Designing a minibinder for arogenate dehydrogenase

The target was arogenate dehydrogenase from Eubacteriales, or possibly one domain of it.

Target sequence: MCPAGVEFIASHPMAGRETSSVEHAAEVNFAPANFIITPTEKNTPEAIQWAKDLAEVLGFHHICTLTVQEHDKMIGYVSQLCHAIAVSLMCANDNSSLCEYTGDSFRDLTRIARINDKMWAELFLWNKQNLISEIDQFDAALQQMRSALVADDRNRLEEMFRLSTQRRAAFDKKLPE

Starting binder sequence: GDMFIQIELSKNSPRVRVRFFVDDDDDVAVAFAVARKTRRFLREKSKKENLEYYLDVFLSDDDDDFVF

All the structures and outcomes here were computational predictions about the interface, and none was measured.

We began with K11R and D23L, after which predicted binding improved. Both sat in binder loops. R11 kept the lysine's backbone hydrogen bond to target G5 and added a salt bridge to target E7. L23 gave up a hydrogen bond to target H83, which binder D24 took over, and lay against target M119 and W120, with a backbone hydrogen bond to the latter. Leucine plausibly suited those greasy side chains better than aspartate, though either mutation could have driven the gain. This became the template, our best design so far.

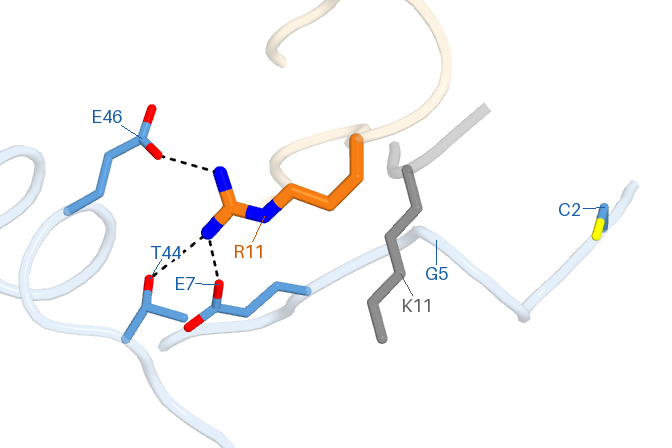
K11R is shown with target G5, E7 and E46, with the old side chain gray, the new one orange and target residues blue. The close-ups each come from a single predicted structure, whose polar contacts are dashed; the discussion ignores those that don't recur across predictions.

Carrying Q6L and L42H, the binder was predicted to bind far more weakly than the template, and it could not be placed reliably on the target. Q6, in the binder's first strand, had rested against target F8, and L42, in its helix, against target W50. A polar histidine may have been a poor partner for that tryptophan, but we had no trustworthy structure to check. Both mutations were dropped.

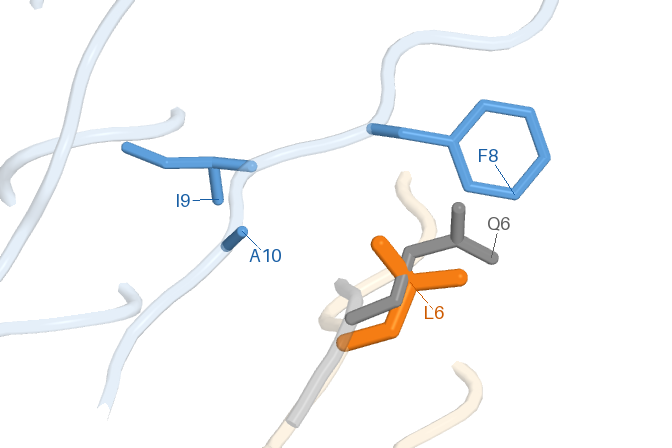
Q6L is shown with target F8, I9 and A10.

Within the binder, L9M and R36A decreased the computed affinity. In the first strand, M9 kept the leucine's backbone pairing with target E7 and its contacts with target A47 and W50. Helix position 36 made no lasting contact either way. The contacts did not explain the loss, and the template stayed.

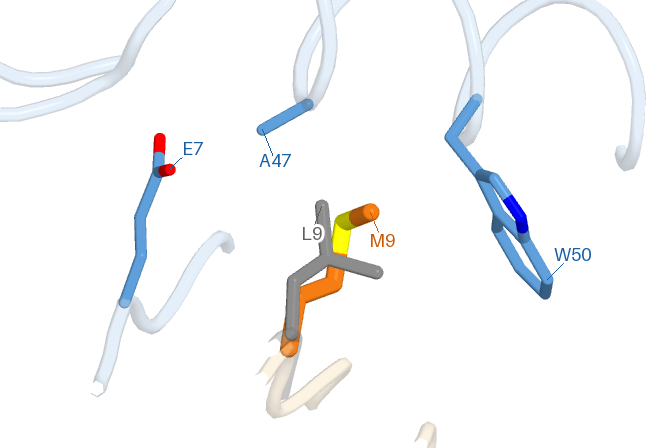
L9M is shown with target E7, A47 and W50.

Against the template, the design with N12R and K45R won on predicted affinity. In a binder loop, N12 had only grazed the target, whereas R12 reached target A4 and hydrogen-bonded to its backbone. In the helix, R45 did what lysine had done, lying against target W50 and forming a salt bridge with target D53. Arginine's flat, charged tip may suit such an aromatic and acidic pair. Although binder R11 and L51 lost some packing, both mutations were carried forward.

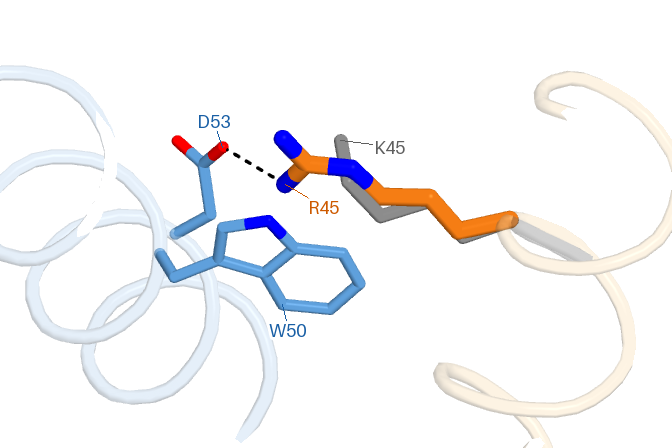
K45R is shown with target W50 and D53.

Predicted binding after Q6D, I7V and R19D fell sharply, leaving no credible arrangement of the complex. Binder I7 had paired its backbone with target I9 and pressed its side chain against target I9 and A51, a space valine might underfill. Binder Q6 and, from the second strand, R19 had both been near target F8, and both became acidic. We could not separate these effects, and kept none of the three.

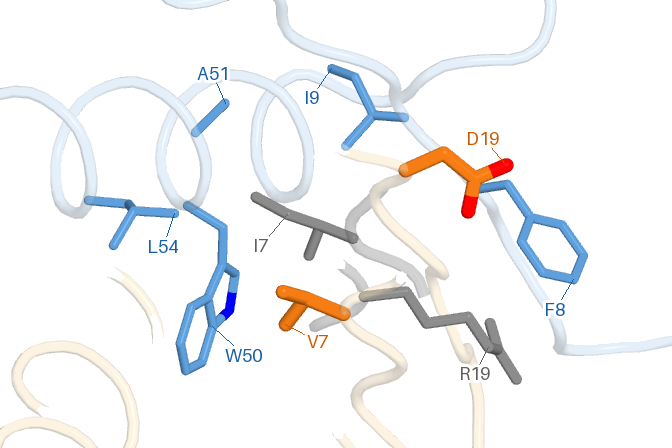
I7V and R19D, laid onto the earlier design's pose, are shown with target F8, I9, W50, A51 and L54.

With D2N, R12N and T38I, the binder was expected to bind much less well than the template, again without a dependable placement. In the template, binder D2 hydrogen-bonded to target S79, R12 held target A4, and T38 in the helix touched target L54. Earlier designs had docked with N12, so that reversal alone seemed an unlikely cause. The template was retained.

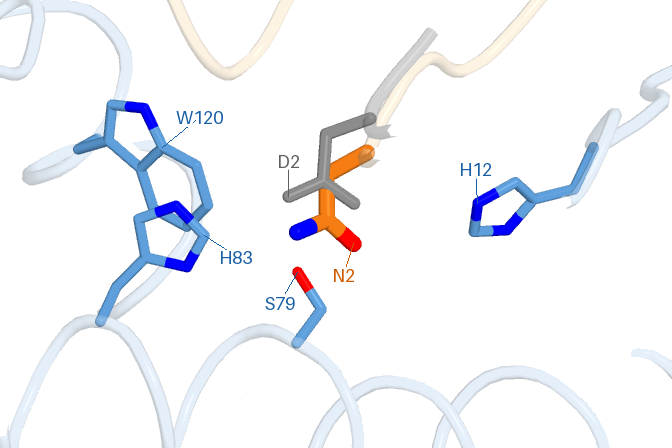
D2N is shown with target H12, S79, H83 and W120.

The mutations E8G, V30P and E49D greatly decreased the modelled affinity. Binder E8 had lain across target V6 and F8, and V30 against target V28 and F30, but their replacements only brushed the surface. D49 lost the faint contact with target W50. Glycine tends to destabilize strands and proline disrupts helices, so the fold may have suffered along with the packing. All three were discarded.

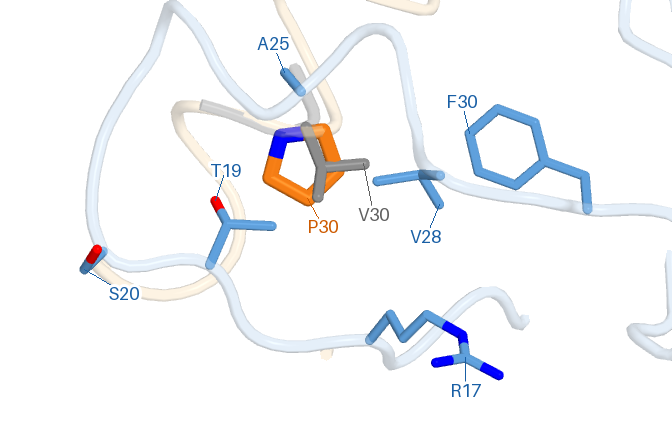
V30P is shown with target A25, V28 and F30.

Compared with the template, the design with E8D and L51R lost heavily on predicted affinity, and its position on the target was uncertain. Aspartate kept the charge at binder position 8, but is shorter and less suited to a strand, so it may have covered target V6 and F8 poorly. Loop residue L51 had no regular target contact in this template, though a charge there could still have mattered. Neither was kept.

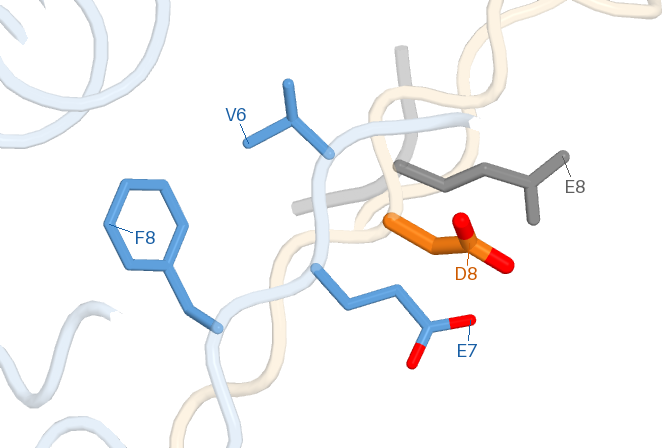
E8D is shown with target V6, E7 and F8.

Binding after L9M and E49W was predicted to be greatly reduced. Binder M9 held on to target E7, A47 and W50 but lost touch with E46. Despite its bulk, W49 found no lasting partner, while binder L51 regained target W50. These small shifts hardly explained so large a drop. Methionine at position 9 had now appeared in two losing designs, never alone, and the leucine stayed.

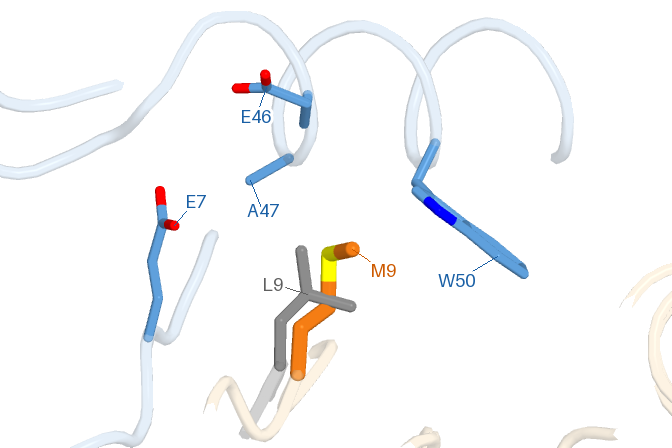
L9M is shown with target E7, E46, A47 and W50.

Carrying M3I, A29D and V34I, the binder improved on the template in predicted binding. In the first strand, I3 settled against target P13, which methionine had only skimmed. In the helix, I34 kept target F30 and L58 and also reached P13, while D29 merely grazed target V22. Binder G1 gained a backbone hydrogen bond to target H12, and I5 and L9 each shed a little packing. Fuller hydrophobic cover of P13 was a plausible reason for the gain, and this became the template.

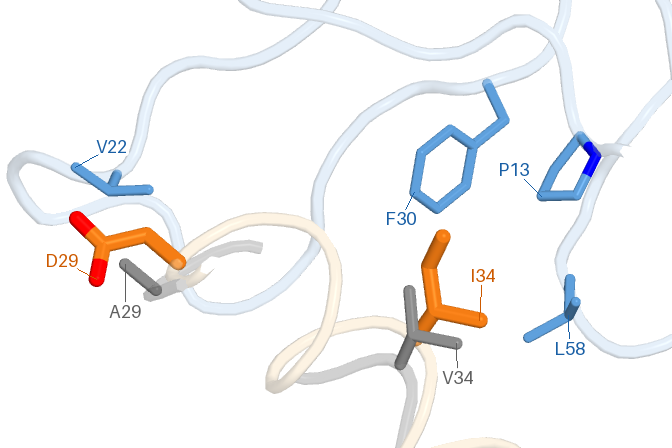
V34I and A29D are shown with target P13, V22, F30 and L58.

In the binder's helix, A33V and K37R left the computed affinity about the same. V33 met target A25, V28 and F30, where alanine had scarcely reached V28. R37 traded the lysine's packing against target E27 and L58 for contact with F30 and hydrogen bonds to the backbones of V28 and L58. A busier interface brought no clear benefit, so the template stood.

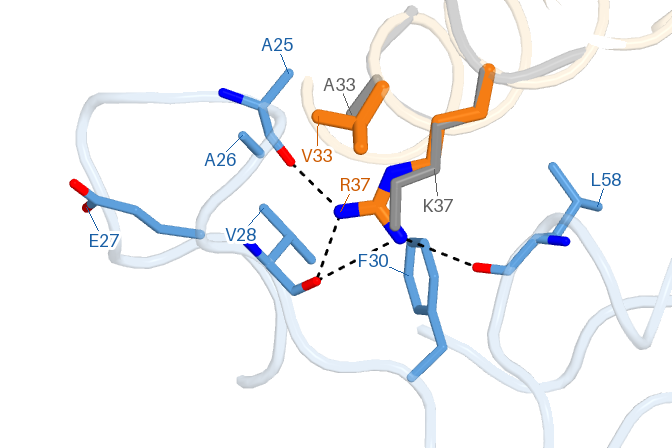
K37R and A33V are shown with target A25, E27, V28, F30 and L58.

Set against the template, the design with D2N and F4P lost on predicted affinity. Binder N2 gave up the hydrogen bond to target S79 and lay against target M14 and I75 instead. F4 had rested on target H12 and H71, but proline kept only a glancing contact with S11 and H12. Binder G1 and I3 also lost their holds on target H12 and P13. The start of the chain seemed to have loosened, and we kept neither mutation.

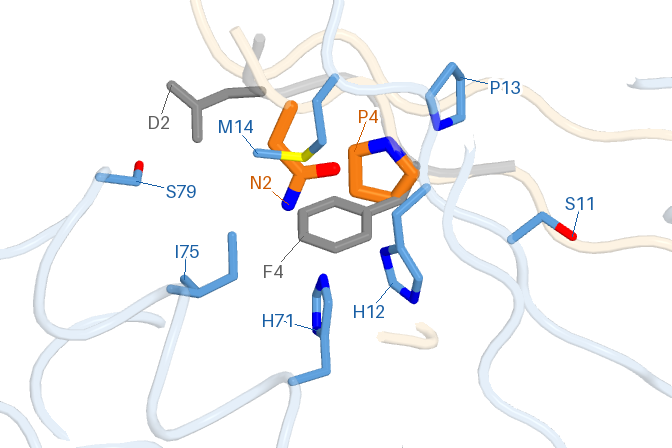
D2N and F4P are shown with target H12, P13, H71, I75 and S79.

Predicted binding after Q6D, S60P and D61N was essentially unchanged. Binder D6 sat only lightly against target F8, I9 and A10. In the late loop, P60 preserved the backbone hydrogen bond to target N116 but lost contact with M119, and position 61 remained marginal. Q6D was evidently tolerable in this setting, so it could not simply be blamed for the earlier collapse. The template did not change.

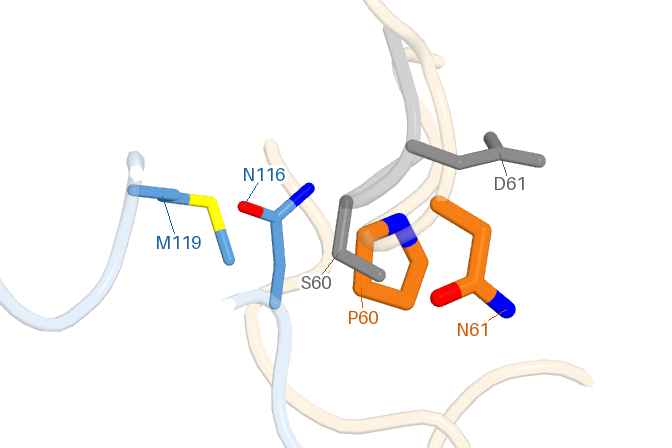
S60P and D61N are shown with target N116 and M119.

Bearing K37R and T38L, the binder was impaired in predicted binding relative to the template. R37 again hydrogen-bonded to the target backbone, and L38 reached target L58 as well as L54. Elsewhere, binder I5 and I7 made new contacts, but I5 lost target F35, I34 lost target P13, and R11 lost a salt bridge to target E46. Since K37R had appeared in a tie, the bulkier residue at 38 was the likelier cause, perhaps by shifting the helix. Both were dropped.

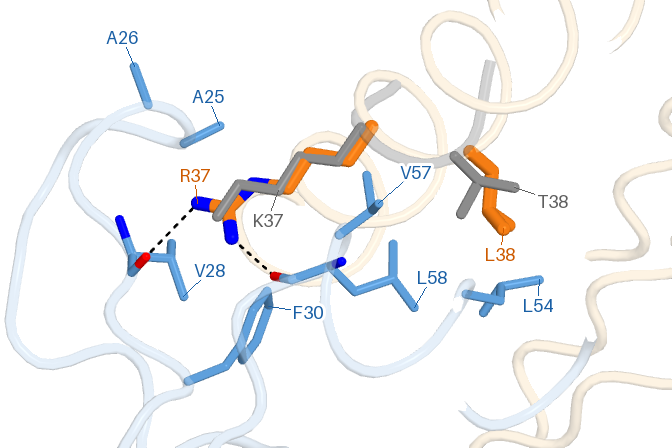
K37R and T38L are shown with target V28, F30, L54 and L58.

Together, Q6N, V16K and D26I sharply decreased the expected affinity, and no convincing complex emerged. Besides altering binder Q6 beside target F8, they put a charge in the second strand, where V16 had touched target W50. They also removed helix residue D26, which had formed salt bridges with target R17 and R111. Either of these last changes could have been costly, and the template remained.

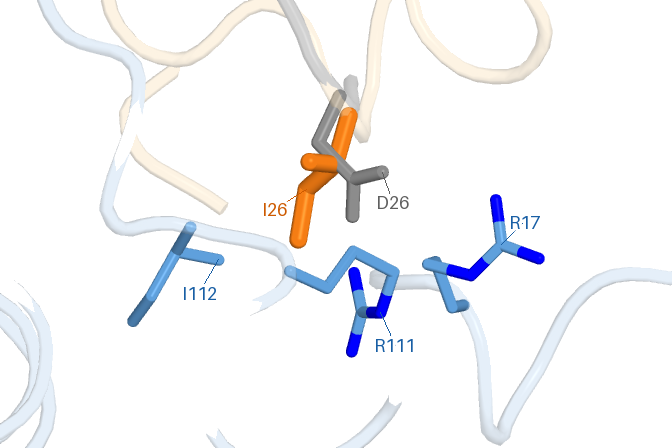
D26I, laid onto the earlier design's pose, is shown with target R17, R111 and I112.

Against the template, the design with L23A and A33L roughly tied on predicted affinity. Binder A23 lost target L123 but kept M119 and W120, including the backbone hydrogen bond. L33 reached target A25, V28 and F30, as valine had. Either a loss and a gain cancelled, or neither position needed a large side chain. We stayed with the template.

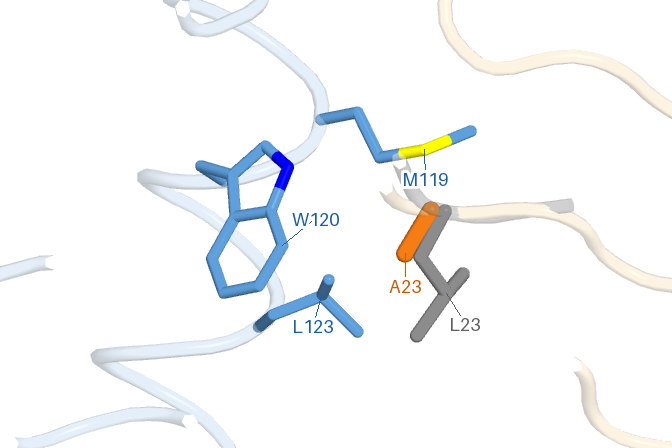
L23A is shown with target M119, W120 and L123.

Binding after I34M and F66Y was predicted to improve. Binder M34 kept target P13, F30 and L58 and extended to F60, suggesting that a long, flexible side chain fitted this hydrophobic pocket. In the binder's tail, Y66 lay against target M119 as phenylalanine had. New hydrogen bonds joined binder G1 to target E18 and binder D27 to the backbone of target R17, and binder I7 gained target W50. Neither mutation was tested alone, and both were kept.

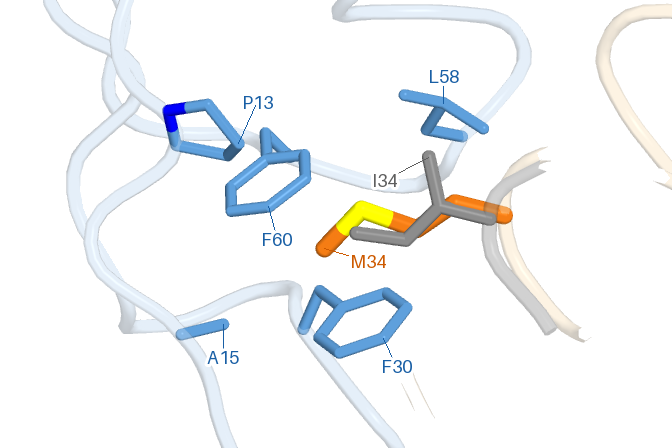
I34M is shown with target P13, F30, L58 and F60.

That design was the best overall, with a confidently modelled interface and predicted binding far better than at the start. It carried M3I, K11R, N12R, D23L, A29D, V34M, K45R and F66Y.

Final binder sequence: GDIFIQIELSRRSPRVRVRFFVLDDDDVDVAFAMARKTRRFLRERSKKENLEYYLDVFLSDDDDDYVF

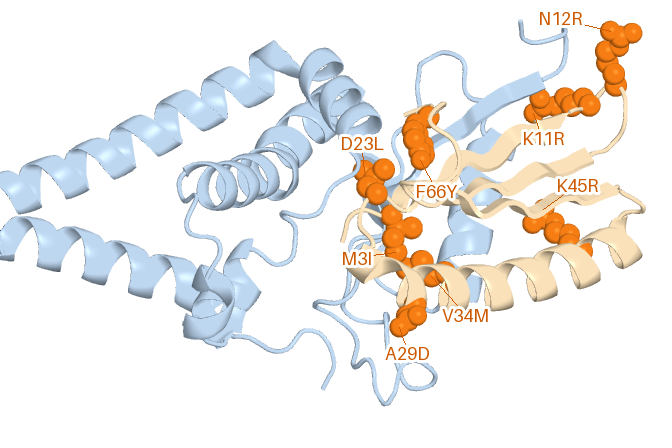
The final complex is shown with the target pale blue, the binder pale orange and the side chains that differ from the start as orange spheres.

So what did this target want? The predictions favored a binder strand pairing its backbone with target S11, I9 and E7 through I5, I7 and L9, with hydrophobic side chains there and at I3 and F4. They favored a long nonpolar residue at binder position 34, reaching target P13, F30, L58 and F60, and cover for target W50 from binder V16, F41 and L42. Near target M119 and W120, they favored a nonpolar residue at 23 and retained an aromatic one at 66.

Around that core, the favored designs matched charges, with binder R11 at target E7 and E46, R45 at target D53, and D26 between target R17 and R111. They also kept binder D2 and D24 hydrogen-bonded to target S79 and H83.

The predictions argued against proline at binder positions 4 and 30, shorter residues at 8, methionine at 9, bulkier ones at 38, and losing the aspartates at 2 and 26, while extra contacts at 33 and 37 brought no clear gain. Because every mutation travelled with others, these preferences remained inferences.